# Tuning a nanobody against a bacterial ABM domain-containing protein

The target, a bacterial ABM domain-containing protein: MILVTGSAIARQDSIDEVRRLSLEHVQRSRAEPGCISHAVHVDCENPLKFVFIEQWADRAALLAHFAVPASRGFARALQALVSEPTTLEVYDAARMTGL

The starting nanobody: QVQLQESGGGLVQAGGSLRLSCAGSGRTSKSYVLAWFRQAPGKEREFVSSIWRSDGYLVYRDSVKGRFTIARDNAANAVYLQMNSLKPEDTAVYYCAAIRIQRPDFYWGQGTQVTVSS

The site is largely helical. Binder V33, F47 and W52 lie against target L63, while I101, P104 and F106 in the binder's CDR3 loop cover target F66. Binder D55 forms a salt bridge with target R59.

Numbering runs sequentially along each chain and follows no antibody scheme. All structures and binding effects here are computed, and none is measured. Each step modifies the running best, initially the starting nanobody.

## 1. Y57->K

What is the verdict on Y57->K? It is predicted to be beneficial, and K57 is carried forward.

This CDR2 position rests against target R59 with either side chain. Lysine brings a positive charge near that arginine, and binder D55 now sits near the likewise negative target D92. Neither pairing looks favorable, so the contacts do not explain the gain.

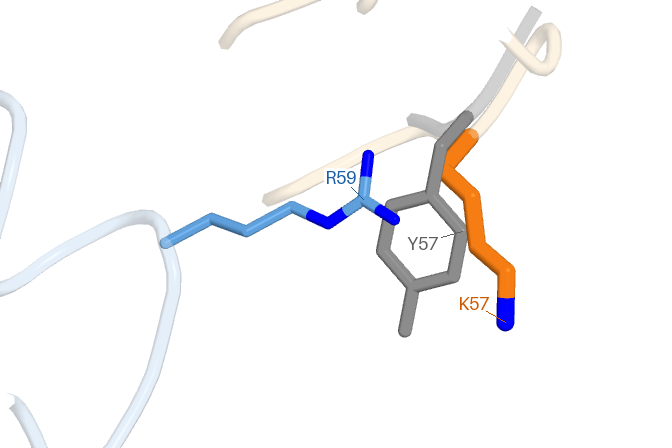
Y57->K beside target R59, with the old side chain gray, the new one orange and target residues blue. Dashes in these pictures mark polar contacts in a single prediction; the text follows the consensus of the predictions, so the two can differ.

## 2. W52->E + Q102->M

Compared with the running best, does W52->E + Q102->M improve binding? No, predicted binding declines sharply.

Beforehand, W52 in CDR2 lies against target R59 and L63, and Q102 in CDR3 hydrogen-bonds to target E89. The variant cannot be placed reliably on the target. Losing the aromatic surface or the polar amide could matter, but their effects cannot be separated.

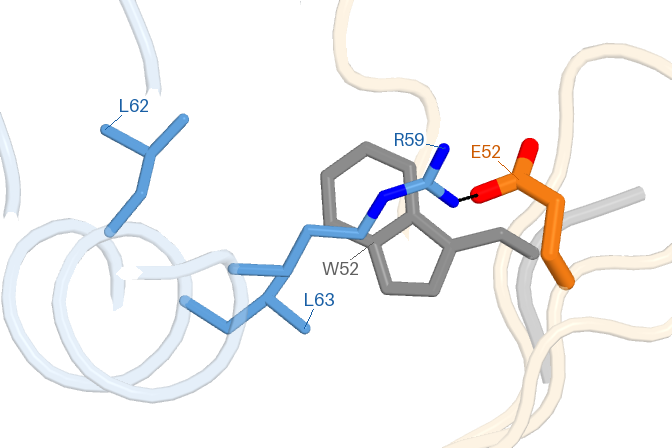
W52->E with target R59, L62 and L63.

## 3. K30->S

Following K30->S, how does the binder compare with the running best? It is predicted to bind comparably, and K30 stays.

Neither lysine nor serine at this CDR1 position keeps a contact with the target, which probably explains why removing the charge matters little.

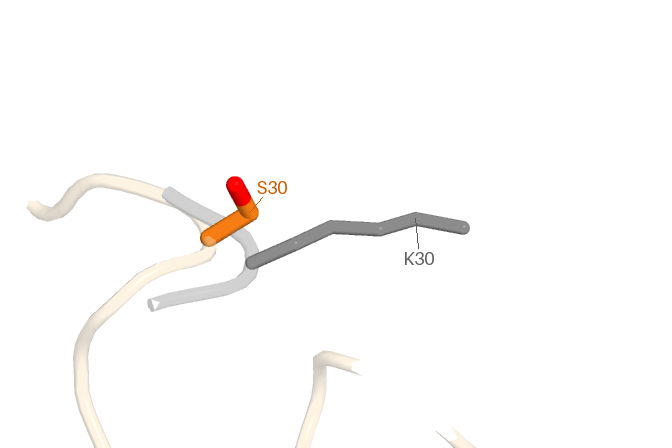
K30->S, with no target residue near enough to draw.

## 4. K57->L

Is K57->L an improvement over the running best? No, its modelled binding is on par, so lysine remains.

Leucine still leans on target R59, without the like-charge pairing, and binder D55 no longer sits near target D92. Since a neutral chain does as well, the gain in step 1 may owe more to removing tyrosine than to adding charge.

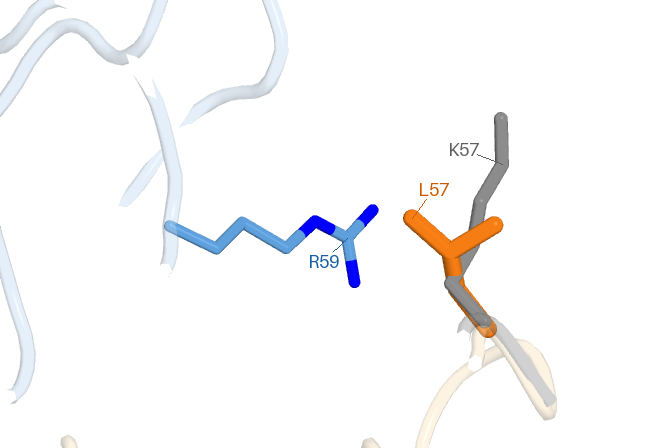
K57->L beside target R59.

## 5. I101->L

With I101->L, does binding go down? No, it holds steady in the prediction, and I101 is retained.

Isoleucine in CDR3 touches target F66 and V90, whereas leucine keeps only F66. Meanwhile binder W52 reaches V90, and binder Q102 forms a backbone-to-backbone hydrogen bond with target L88. These shifts may offset one another.

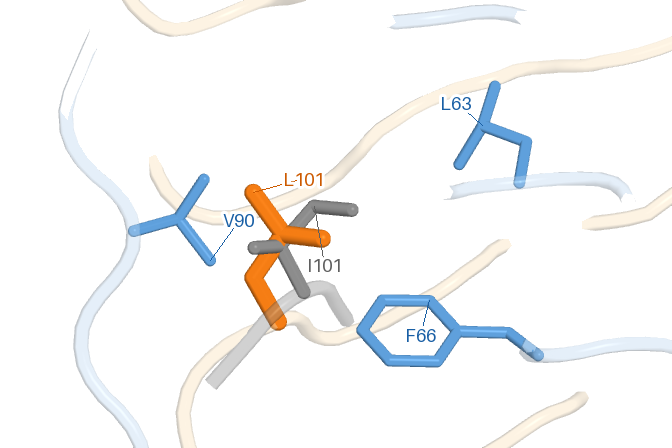
I101->L with target L63, F66 and V90.

## 6. Q102->R

Is Q102->R worse at binding than the running best? No, it is predicted to be better, and R102 joins K57 in the running best.

Glutamine's hydrogen bond to target E89 becomes a salt bridge, and arginine also hydrogen-bonds to the backbone of target L88. A long, positive side chain appears well suited to this acidic spot on the strand. Binder D55 also loses its close approach to target D92.

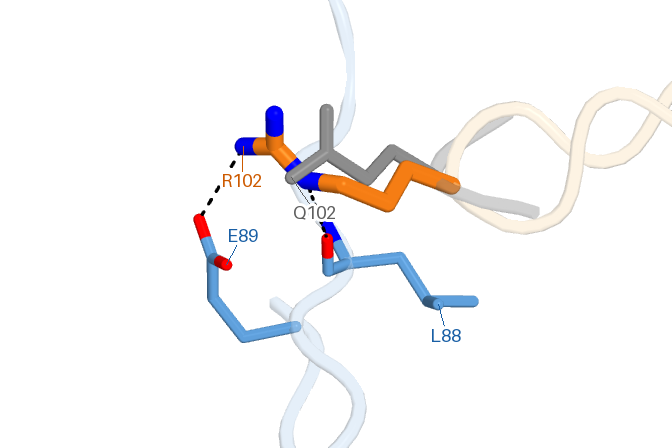
Q102->R with target L88 and E89.

## 7. K57->W + D105->G

What is the verdict on K57->W + D105->G? The computed effect is detrimental, and neither is kept.

Tryptophan preserves the contact with target R59, while glycine gives up D105's marginal touch on target R72. Binder R102 loses its bond to target L88, and binder P104 loses both its contact with target F66 and its backbone hydrogen bond to R72. Glycine may loosen CDR3, though a bulky ring at 57 could also contribute.

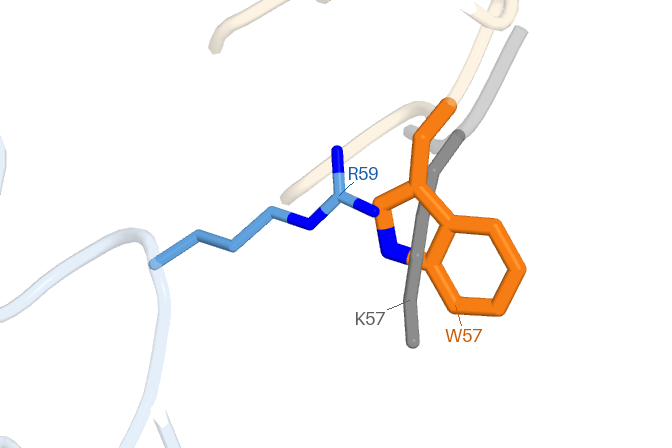
K57->W beside target R59.

## 8. I99->T + I101->T

Does I99->T + I101->T improve on the running best? No, predicted binding declines.

In CDR3, I99 grazes target L63, and I101 lies against target F66 and V90. Neither threonine holds a lasting contact, and neighboring loop residues lose hydrogen bonds to target L88 and R72. Smaller, more polar side chains seem a poor match for this hydrophobic patch, although neither replacement is tested alone.

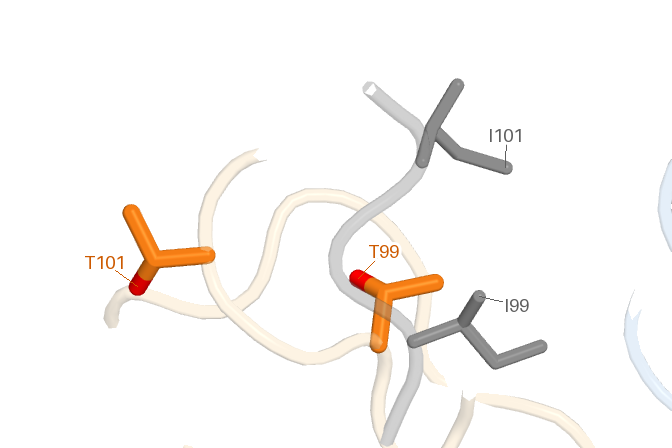
I99->T + I101->T, with the old binder laid onto the new pose.

## 9. V33->D

After V33->D, how does the binder compare with the running best? It is expected to bind worse.

Valine in CDR1 sits against target L63, and aspartate loses that contact. Binder F37 also leaves L63, while binder F47 picks up target A64. A carboxylate is costly to shield from water, so it probably fits badly beside a leucine.

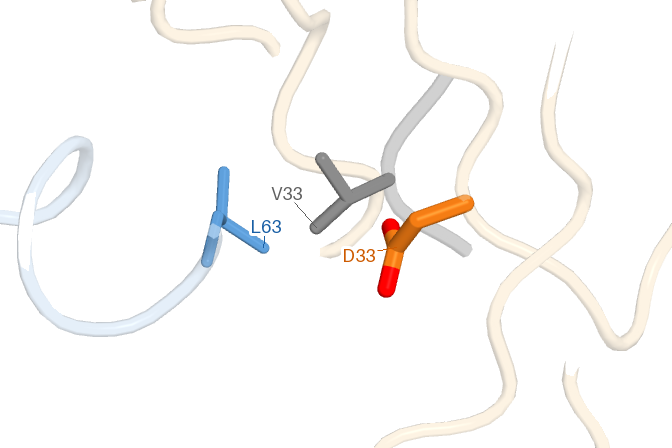
V33->D beside target L63.

## 10. R102->N

Is R102->N an improvement over the running best? No, it is a predicted setback.

Asparagine only brushes target L88, giving up both the backbone hydrogen bond there and the salt bridge with target E89. Binder P104 gains contact with L88 but loses its bond to target R72. The short, neutral amide apparently lacks the reach and charge that serve arginine.

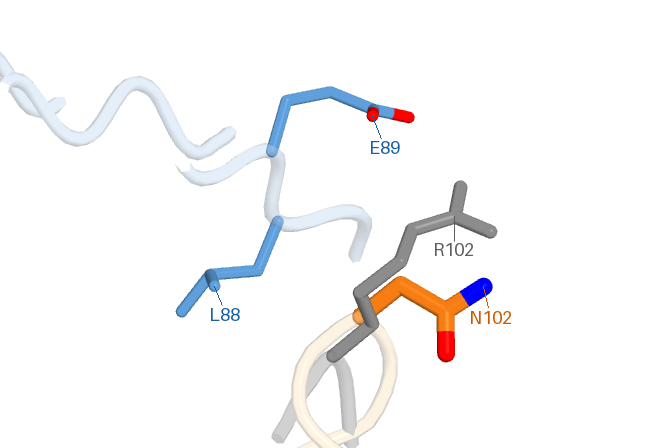
R102->N with target L88 and E89.

## 11. F106->V

Does binding go down with F106->V? No, modelled binding holds steady, and the running best is unchanged.

Valine touches the same target residues as phenylalanine, F66, A67 and R72, and adds a backbone hydrogen bond to R72. Binder I99 settles against target L63 and F66, while binder R102 and P104 lose their hydrogen bonds to target L88 and R72. An aromatic ring seems dispensable at this CDR3 position.

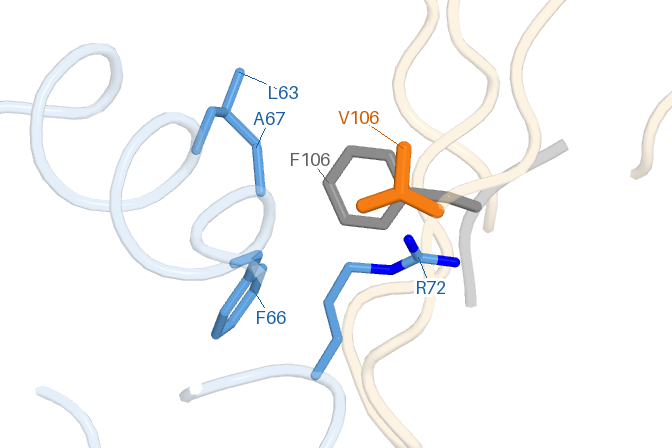
F106->V with target L63, F66, A67 and R72.

## 12. W52->M

Is W52->M worse at binding than the running best? Yes, it is predicted to be far worse.

With tryptophan gone from target R59 and L63, no dependable binding arrangement emerges. Methionine is also hydrophobic, so the result suggests that the broad, rigid ring supplies something a flexible chain cannot.

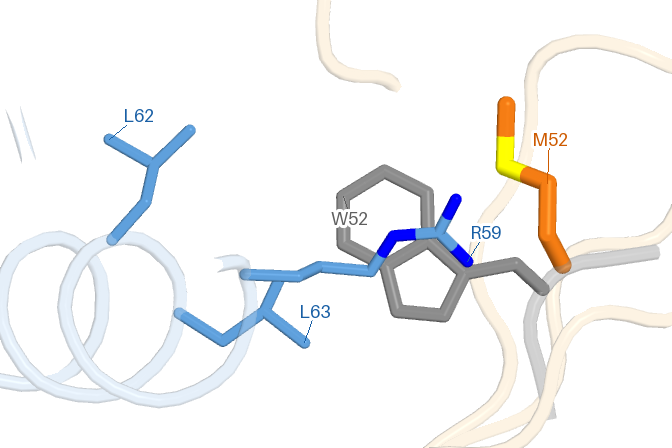
W52->M with target R59, L62 and L63.

## 13. F106->K

What is the verdict on F106->K? It is strongly detrimental to predicted binding.

Lysine keeps target F66 but loses A67 and R72, and binder P104 lets go of F66 and R72. Framework residue R45 of the binder also ends up near the positive R72. This position appears to need a nonpolar side chain, and added positive charge may be especially unwelcome.

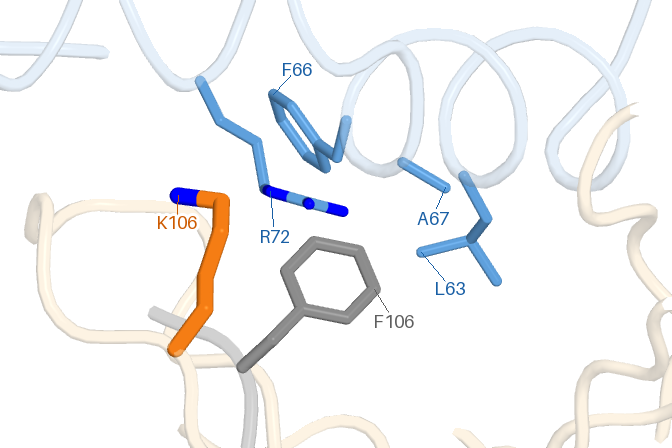
F106->K with target L63, F66, A67 and R72.

## 14. D55->L + I99->L

Compared with the running best, does D55->L + I99->L improve binding? No, computed binding declines steeply.

Leucine cannot reproduce D55's salt bridge to target R59, and the other replacement reshapes a side chain that skims target L63. The resulting complex is too uncertain to reveal new contacts, and either change could be responsible.

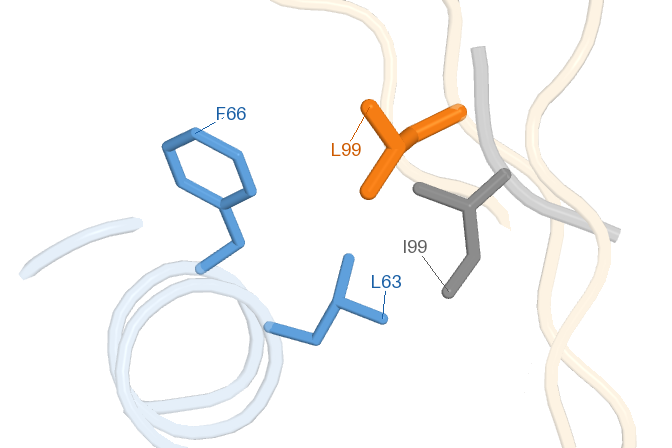
I99->L with target L63 and F66.

## 15. P104->K + F106->L

Following P104->K + F106->L, how does the binder compare with the running best? It is predicted to bind better, and both replacements are carried forward.

Lysine preserves proline's contact with target F66 and its backbone hydrogen bond to R72, then extends to target L88 and hydrogen-bonds to T86. Leucine holds target A67 and R72 but leaves F66, where binder I99 takes over from I101. Lysine's reach is a plausible source of the gain, but this step does not isolate it.

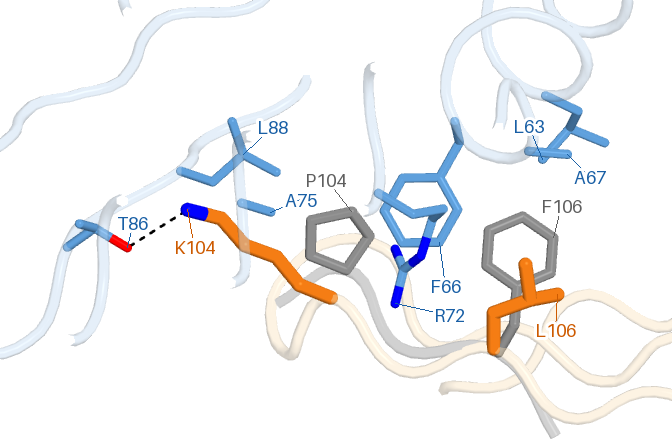
P104->K + F106->L with target residues including F66, A67, R72, T86 and L88.

## 16. W52->A

Is W52->A an improvement over the running best? No, modelled binding is worse.

Alanine scarcely reaches target R59 and loses L63. Binder I99 and I101 gain hydrophobic contacts along the target helix, while binder K104 slips off target L88. The rearrangement apparently cannot make up for the missing ring.

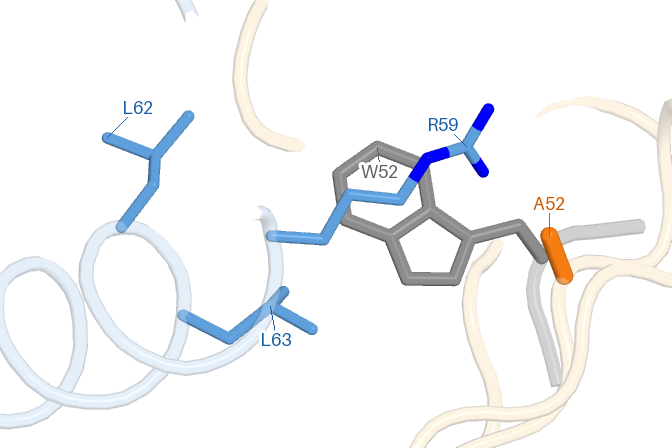
W52->A with target R59, L62 and L63.

## 17. R102->Q + K104->P

With R102->Q + K104->P, does binding go down? Yes, it is predicted to drop.

Both positions return to their starting residues. Glutamine merely grazes target T87 and L88, without the E89 salt bridge or the L88 hydrogen bond. Proline keeps target F66 and R72 but loses T86 and L88. Binder I101 regains target F66 and V90, seemingly too little to repay the combined loss.

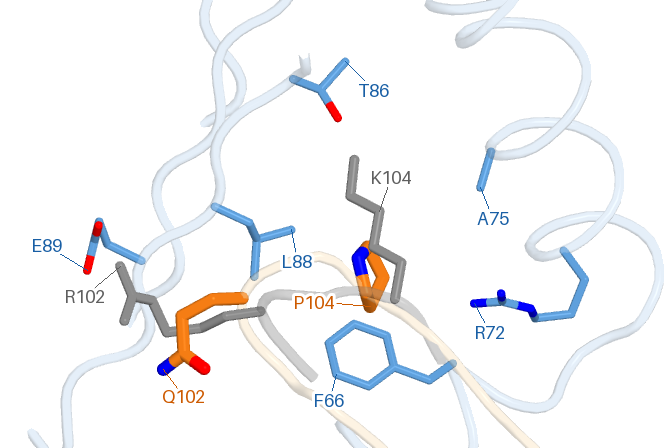
R102->Q + K104->P with target residues including F66, R72, T86, L88 and E89.

## 18. S50->P + I99->L

Is S50->P + I99->L worse at binding than the running best? Yes, it is far worse in the prediction.

Beforehand, S50 in CDR2 lightly touches target L63, and I99 rests on target F66. The variant has no trustworthy placement. Proline may distort the strand leading to binder W52, but I99->L also appears in step 14's large decline, so the cause remains open.

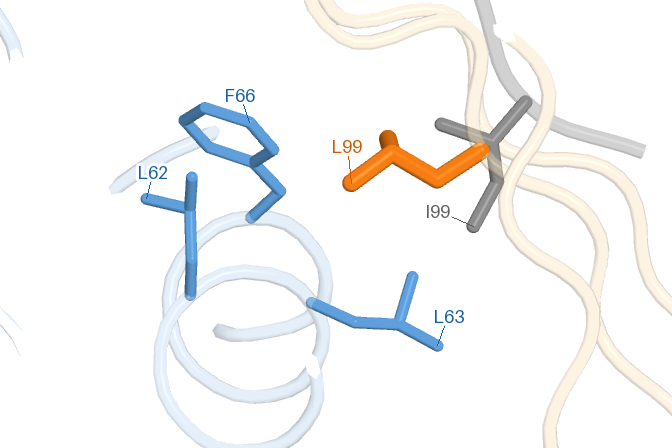
I99->L with target L62, L63 and F66.

## The best design and what the target favors

The overall best comes from step 15 and carries Y57->K + Q102->R + P104->K + F106->L. It is predicted to bind far better than the start, with a confidently modelled interface.

Its sequence: QVQLQESGGGLVQAGGSLRLSCAGSGRTSKSYVLAWFRQAPGKEREFVSSIWRSDGKLVYRDSVKGRFTIARDNAANAVYLQMNSLKPEDTAVYYCAAIRIRRKDLYWGQGTQVTVSS

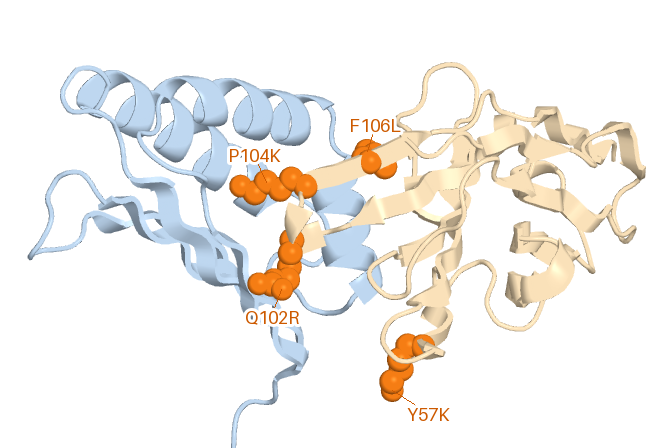
The final complex, with the target pale blue, the binder pale orange and side chains that differ from the start as orange spheres.

The predictions favor a hydrophobic cover over the target's helical face: binder V33, F47, W52 and I101 on target L63, binder I99 on target F66, and binder F37, L106 and W108 on target A67. Tryptophan is the best residue tried at binder position 52, whereas 106 accepts smaller nonpolar chains.

Around that core, they favor polar partners: binder D55 for target R59, binder R102 for target E89 and the L88 backbone, and binder K104, in company with L106, for target T86. At binder position 57, lysine outperforms tyrosine, and leucine does about as well as lysine.

They disfavor replacing binder W52, placing aspartate at 33 or lysine at 106, and shortening R102 to a neutral amide. On the weaker evidence of paired replacements, they also caution against threonines at 99 and 101, W57 with G105, and L99 with either L55 or P50.